# Replacements in a minibinder against an IS110 family transposase

The target is an IS110 family transposase from Paenibacillaceae.

Target sequence: MLLMPICWESCTTKKNLSPLKKRDVQLLNLRYLTRQYESLTKMCVQTKLQFQTVLDQVSPTYKGVFGDIYSNISLRFLNEFPTSNLVLQSDEKMLKSKFTELLSSRRGRSENWICVRVTRLLNAAKQNPFQQTMYSSHLVNLRVLISLILQYQEHLSRLEENIDALAEEMQEYDLIQSIPGIGPKIAATI

Starting binder sequence: MDEDTRAAVDRAREHIAIMRRFLAELPEGGAEEVRAFVETTIRILQDYIDGTIDLDELFRRLERQ

Modelled complex:
Amino acid sequence: MLLMPICWESCTTKKNLSPLKKRDVQLLNLRYLTRQYESLTKMCVQTKLQFQTVLDQVSPTYKGVFGDIYSNISLRFLNEFPTSNLVLQSDEKMLKSKFTELLSSRRGRSENWICVRVTRLLNAAKQNPFQQTMYSSHLVNLRVLISLILQYQEHLSRLEENIDALAEEMQEYDLIQSIPGIGPKIAATI
Amino acid sequence: MDEDTRAAVDRAREHIAIMRRFLAELPEGGAEEVRAFVETTIRILQDYIDGTIDLDELFRRLERQ
């Protein structure tokens, strides 16, 4: 509904008034991007609240394993090992190998980081009061929510990159406008 | 249909209802990828509800997105 008519293009002339029209287009684009970011953020927050409710019913001790339970590795691991029984049926070496497989960071996680997480994971699984309770309804809740959160986070990251790039472009225009000898109102094209 | 399966189908219906409300509130334009993802997820869940796919296939399709 917020799509405006193409009045910017219809107002454009060959007189190179584009610097002011370019800034107006940039502001409109920034508004669209930030509105999408806000909308998707609200949905992601609601989905995370639902995930938290489901996690509390299935594996409340999981919250202590990762610093951020919504991290990519945390969600992907939980998607493959949704129950404490699956974790406890695995040995320490297998869990370390799984974490190594799931990590894709160029900066890498240290062996110590992995070992700490595997220790926390095994302890959390032993302390889970619901170790024998995983119904199909809980799996549907959990894994649908995981899929949604991962996708929303990826889209939010791309929106943030686009917003930052546009804001940087607009900031560079302001810096160039301050340089002596450059036509102040015409130099909006960066 | 046993009680476990009925409960899972009910949860899938609840997810669909929430996602349809979200689709109705999405801004027009600029959200096409998110809309397509959510609509595909709804379709997969509906196939599970209809009995066209089982639980394992549901999760397999969700992972492939």

All structures and effects reported here are computed predictions, not measurements.

## Contacts across the three binder helices

The first mutant changes binder Asp4 to Glu, Phe22 to Leu, Phe59 to Glu and Leu62 to Ala. Asp4 hydrogen-bonds to target Ser136, while Phe22 rests on target Met43, Phe59 on Leu139, Val140 and Arg143, and Leu62 on Val144. From what the model says, these replacements likely diminish binding greatly. No reliable pose emerges. Lost hydrophobic packing is a plausible cause, but no single replacement can be blamed.

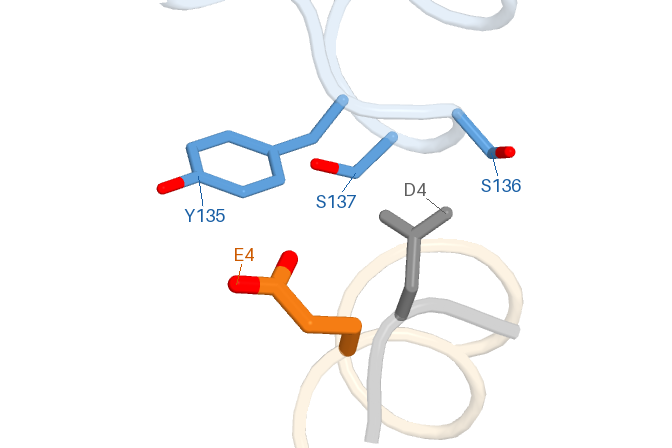
Asp4 to Glu, overlaid on the earlier pose near target Tyr135, Ser136 and Ser137, with the old side chain gray, the new one orange and target residues blue. The close-ups each come from a single predicted structure, whose polar contacts are dashed; the description keeps to bonds found in a majority of the models.

Again from the starting design, the next mutant changes Arg11 to Phe, Phe22 to Ile, Leu58 to Tyr and Phe59 to Ala. Arg11 lies against target Ser137 and Asn141, and Leu58 grazes target Val140. With these replacements, the modelled complex seems far more loosely bound. It too lacks a reliable pose, perhaps because both original phenylalanine rings are gone.

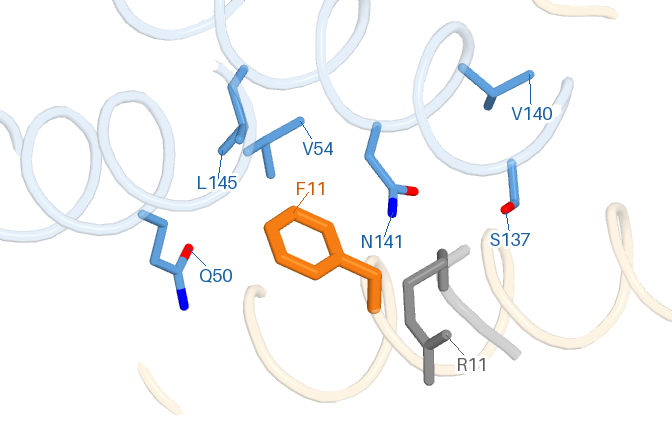
Arg11 to Phe, near target Ser137, Val140 and Asn141.

Another mutant combines Arg11 to Tyr, Glu25 to Arg, Val34 to Ala and Leu45 to Phe. Glu25 has no stable contact, Val34 sits against target Leu40 and His155, and Leu45 brushes target Val144. When introduced into this binder, the set is predicted to impair binding. Tyr11 meets target His138 and Asn141, Phe45 presses on Val144, and Arg25 finds no partner. Ala34 gains a backbone hydrogen bond to target Gln36 but loses His155, so its smaller size may contribute.

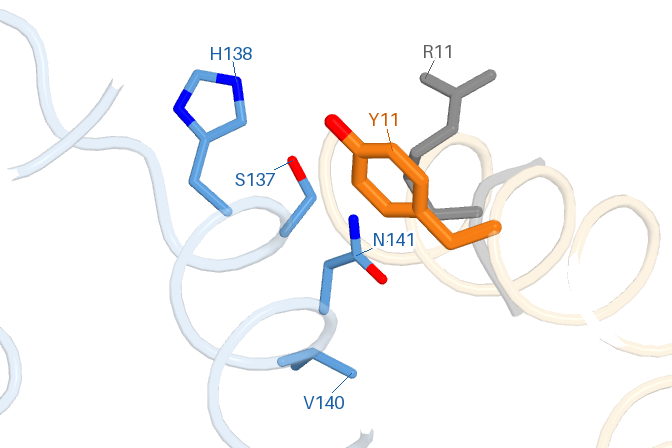
Arg11 to Tyr, near target Ser137, His138 and Asn141.

A double mutant changes Arg11 to Gln and Phe22 to His, at the contacts with target Asn141 and Met43 respectively. If the binder undergoes both, its complex is expected to form more readily, and this becomes the current lead. Gln11 hydrogen-bonds to target Asn141, while His22 keeps Met43 and hydrogen-bonds to target Gln46. Either new bond could account for the gain, since both pair a polar side chain with a target amide.

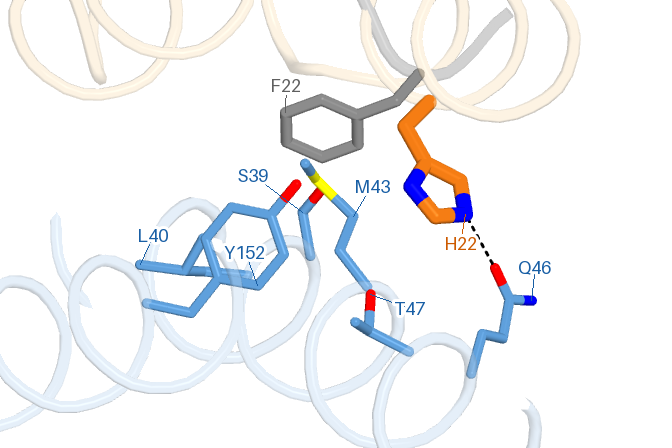
Phe22 to His, near target Met43, Gln46 and Tyr152.

In the current lead, binder Val38 skims target Tyr152 and Leu55 lies on target Ser136. The model indicates that Val38 to Ser with Leu55 to Phe likely diminishes binding greatly. Ser38 only grazes target Met43, and Phe55 lands on Val140 and Val144. New contacts elsewhere, including binder Glu14 with target Gln50, suggest that the binder has shifted, possibly to accommodate the larger ring.

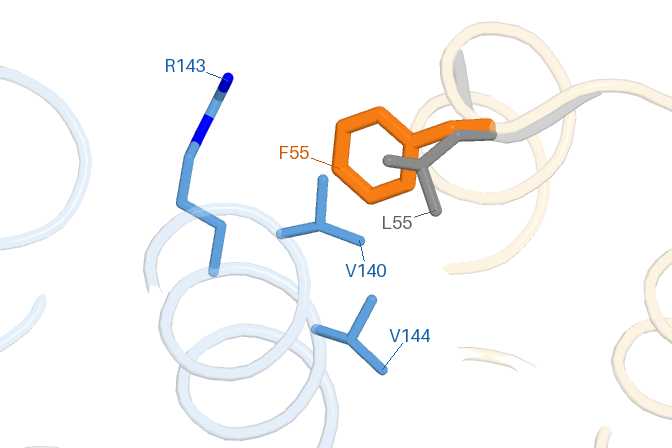
Leu55 to Phe, with the old binder overlaid on the new pose, near target Val140, Arg143 and Val144.

## The first helix and the loop after it

Binder Asp4 touches target Tyr135 and hydrogen-bonds to both the backbone and side chain of Ser136. With Asp4 to Leu alone, the predicted complex seems much more loosely bound. Leu4 lies against target Ser136, Ser137 and Val140, but its side chain cannot hydrogen-bond. The carboxylate probably anchors this end of the helix in a way that packing cannot replace.

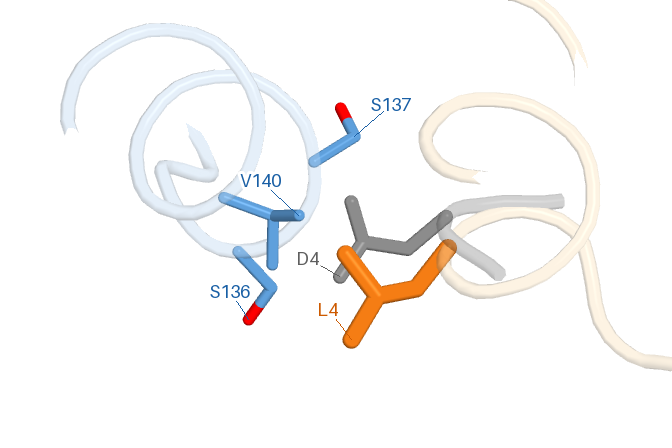
Asp4 to Leu, with the old binder overlaid on the new pose, near target Ser136, Ser137 and Val140.

Binder His15 hydrogen-bonds to target Asn141 and touches Val144 and Leu145. When introduced into the current lead, His15 to Asn improves predicted binding and is carried forward. Asn15 keeps the hydrogen bond and Val144, while binder Gln11 gains target Ser137 and Val140, and binder Met19 reaches Val144. The smaller side chain may let the helix settle closer.

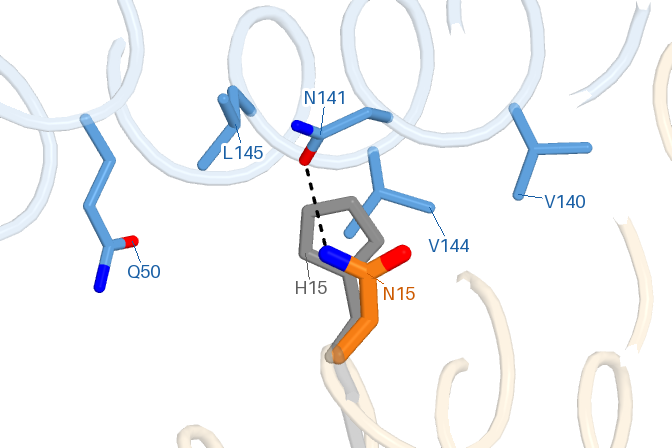
His15 to Asn, near target Asn141, Val144 and Leu145.

Binder His22 now contacts target Met43 and hydrogen-bonds to Tyr152. If the binder undergoes His22 to Leu, its complex is expected to form far less readily. Leu22 retains only Met43, and the backbone hydrogen bond from binder Glu25 to target Ser39 disappears. The site seems to need more than a hydrophobic contact, probably a flat ring or a polar group.

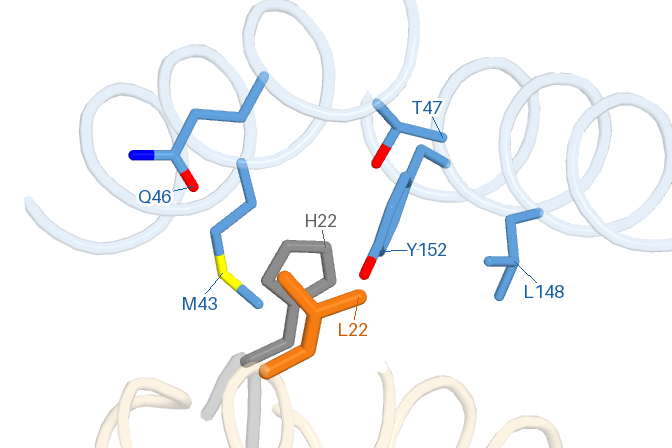
His22 to Leu, near target Met43, Gln46 and Tyr152.

The next mutant pairs Ala31 to Lys with Val34 to Ile. Ala31 lightly touches target Gln36 and His155, and Val34 rests on target Leu40, Tyr152 and His155. According to the model, the pair likely has little effect on binding, and the current lead stays. Lys31 only brushes target Tyr32 and Gln36, while Ile34 loses Leu40 but keeps the other two, apparently a comparable fit.

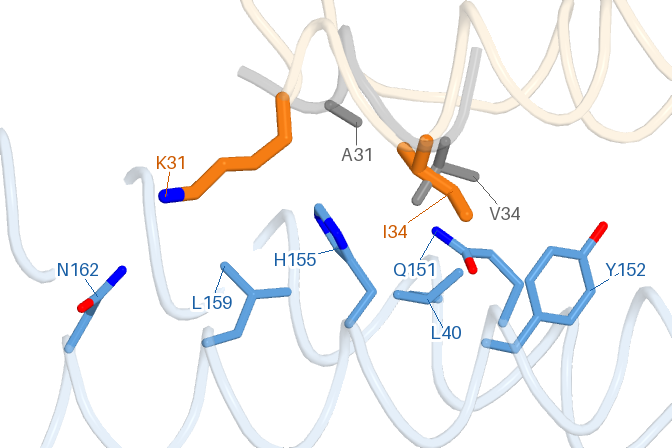
Val34 to Ile and Ala31 to Lys, near target Leu40, Tyr152 and His155.

With Ala31 to Val alone, at the same lightly engaged loop position, the modelled complex seems about as tightly bound, and the replacement is not kept. Val31 fits against target Gln36 and Leu40, but extra packing at this edge appears to add little.

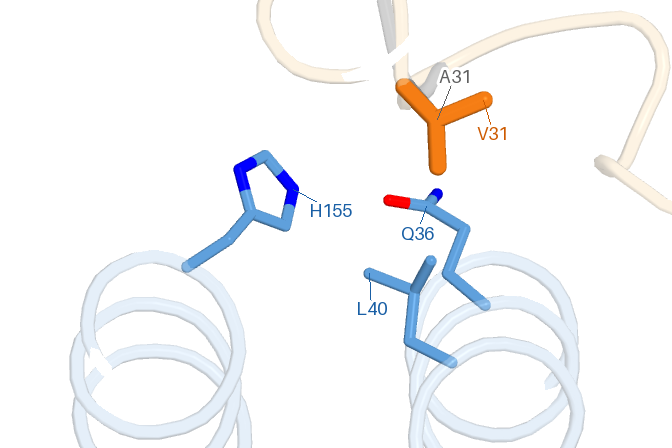
Ala31 to Val, near target Gln36, Leu40 and His155.

Another mutant combines Gln11 to Arg with His22 to Leu. Gln11 contacts target Ser137, Val140 and Asn141, and His22 bridges target Met43 and Tyr152. When introduced together, they are predicted to impair binding severely. Arg11 loses Val140, and Leu22 again loses Tyr152. Leu22 causes a large predicted drop by itself, so this says little about arginine.

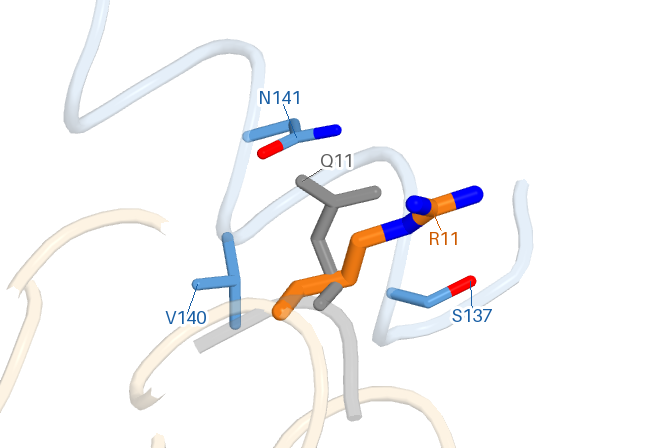
Gln11 to Arg, near target Ser137, Val140 and Asn141.

Binder Ala7 makes only glancing contact with target Ser137. If the binder undergoes Ala7 to Gly, its complex is expected to form about as readily, leaving the current lead unchanged. Gly7 remains marginal, and binder Ile18 loses target Gln50. Neither that contact nor the methyl group seems essential.

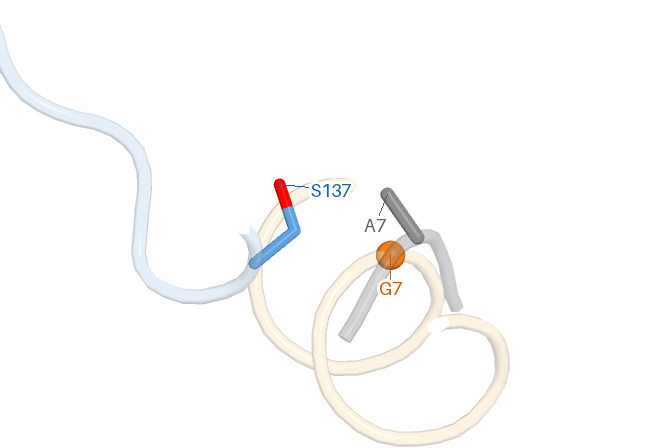
Ala7 to Gly, beside target Ser137.

The next mutant carries Glu25 to Leu, Glu28 to Pro, Glu32 to Pro and Val38 to Leu. Glu25 bonds through its backbone to target Ser39, Glu28 grazes target Tyr32, Glu32 has no stable partner, and Val38 skims target Leu148 and Tyr152. From what the model says, the set likely enhances binding, and it becomes the current lead. Leu25 keeps the backbone bond and adds target Lys42 and Met43, while Leu38 settles against Tyr152. The prolines make no lasting contact but may stiffen the loop and the start of the second helix. The four contributions cannot be separated.

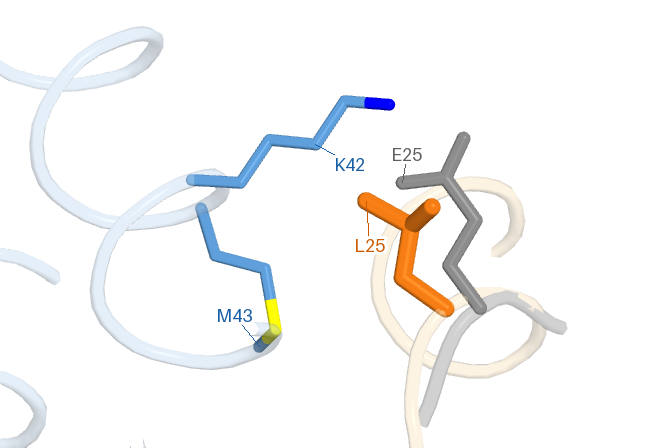
Glu25 to Leu, near target Lys42 and Met43.

Binder Leu26, in the loop, rests on target Met43. With Leu26 to Met, the predicted complex seems about as tightly bound, and leucine stays. Met26 makes the same contact, suggesting that either hydrophobic side chain serves.

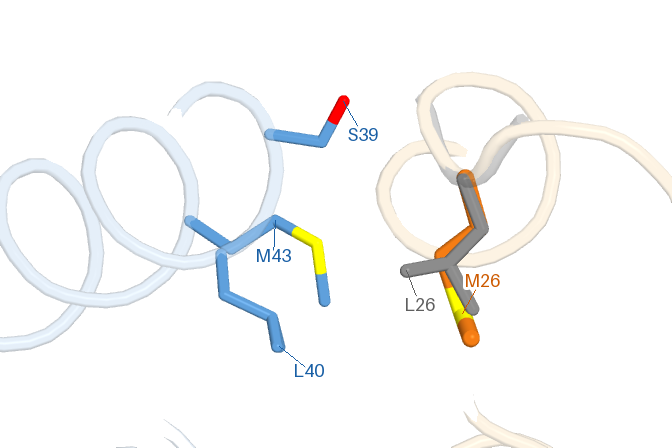
Leu26 to Met, near target Ser39, Leu40 and Met43.

## The third helix and the faces around target Met43 and Gln36

Binder Phe59 covers target Leu139, Val140 and Arg143. When introduced into the current lead, Phe59 to Tyr has no appreciable effect on predicted binding and is not retained. Tyr59 covers the same residues, so the ring probably matters more than the hydroxyl.

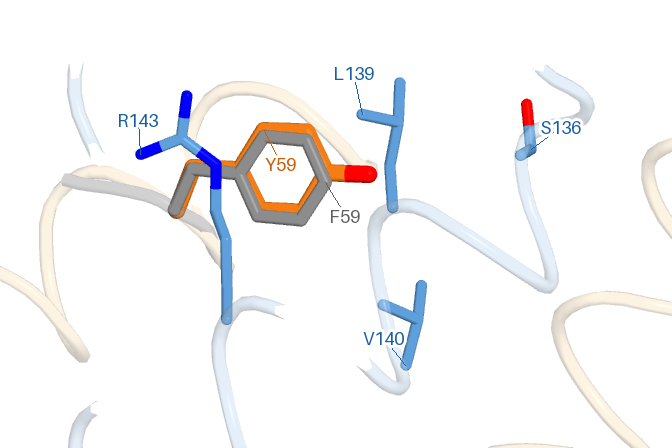
Phe59 to Tyr, near target Leu139, Val140 and Arg143.

A double mutant changes Ala8 to Thr and His22 to Trp. Ala8 sits against target Ser136, and His22 touches target Met43 while hydrogen-bonding to Gln46 and Tyr152. If the binder undergoes both, its complex is expected to form much less readily. Thr8 gains a hydrogen bond to the backbone of target Ser137, but Trp22 loses both hydrogen bonds and lies on Met43 and Thr47. Binder Asp4, Gln11 and Leu25 also lose packing. Either larger side chain could be displacing the helix.

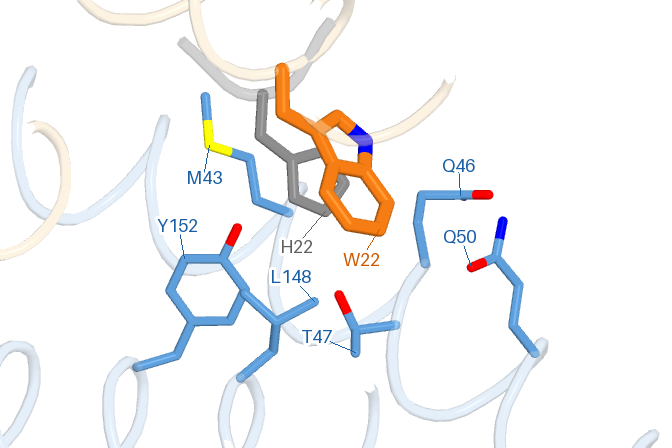
His22 to Trp, near target Met43, Gln46, Thr47 and Tyr152.

In the current lead, binder Ala31 bonds through its backbone to target Gln36, and Leu38 contacts target Tyr152. The model suggests that Ala31 to Ser with Leu38 to Thr likely leaves binding much the same, and neither is kept. Ser31 adds hydrogen bonds to target Gln36 and His155, while Thr38 largely withdraws from Tyr152. The effects may cancel, or both may be small.

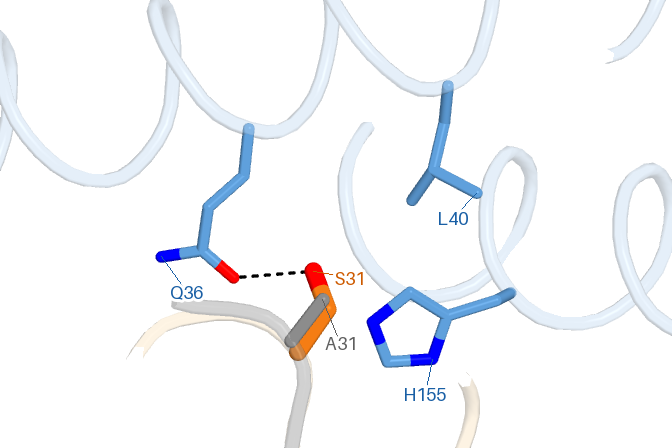
Ala31 to Ser, near target Gln36, Leu40 and His155.

Another pair is Gly30 to Glu and Glu63 to Arg. Gly30 brushes target Tyr32 and Gln36, and Glu63 forms a salt bridge with target Arg143 while lying near the like-charged Glu80. With both replacements, the modelled complex seems about as tightly bound, and the current lead stands. Glu30 lies against Tyr32 and Gln36, but the loop loses two backbone hydrogen bonds, and Arg63 faces the positive Arg143. The contacts do not readily explain this tolerance.

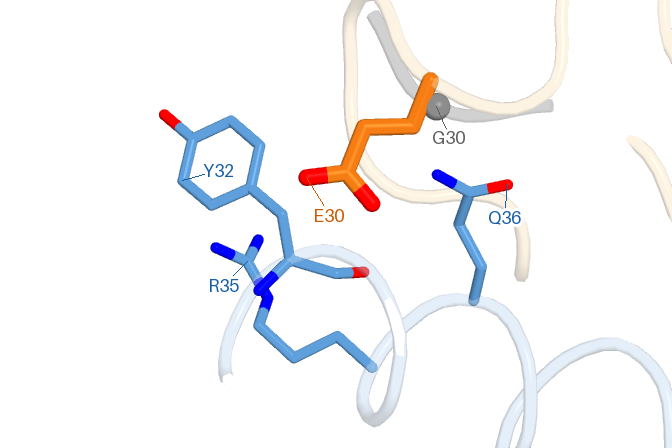
Gly30 to Glu, near target Tyr32, Arg35 and Gln36.

## What the predictions favor

The best design carries Arg11 to Gln, His15 to Asn, Phe22 to His, Glu25 to Leu, Glu28 to Pro, Glu32 to Pro and Val38 to Leu. It is predicted to bind far better than the start, with a confidently modelled interface.

Final binder sequence: MDEDTRAAVDQARENIAIMRRHLALLPPGGAPEVRAFLETTIRILQDYIDGTIDLDELFRRLERQ

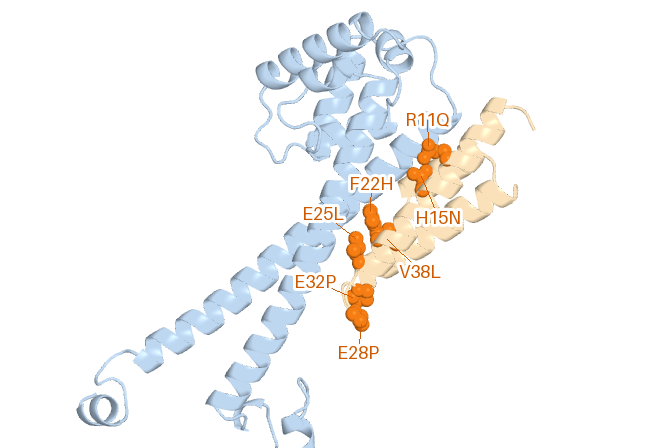
The final complex, with the target pale blue, the binder pale orange and side chains that differ from the start as orange spheres.

The predictions favor compact hydrogen-bonding side chains along the binder's first helix: Asp4 at target Ser136, Gln11 and Asn15 at target Asn141, and His22 between target Gln46 and Tyr152. Single replacements support positions 4, 15 and 22 most directly.

Hydrophobic packing surrounds these bonds. Binder Leu25 and Leu26 meet target Met43, Val34 and Leu38 meet Tyr152, and position 59 suits Phe or Tyr against Leu139, Val140 and Arg143. Binder Met19 and Phe37 on target Leu148, and the salt bridge from binder Glu33 to target Arg158, are present but untested. Binder positions 7, 30, 31 and 63 tolerate the changes tried, without predicted benefit.

The clearest choices to avoid are leucine at binder positions 4 and 22. Tryptophan at 22, phenylalanine at 55, serine at 38 and loss of the ring at 59 also accompany large predicted losses, though only in combination with other replacements.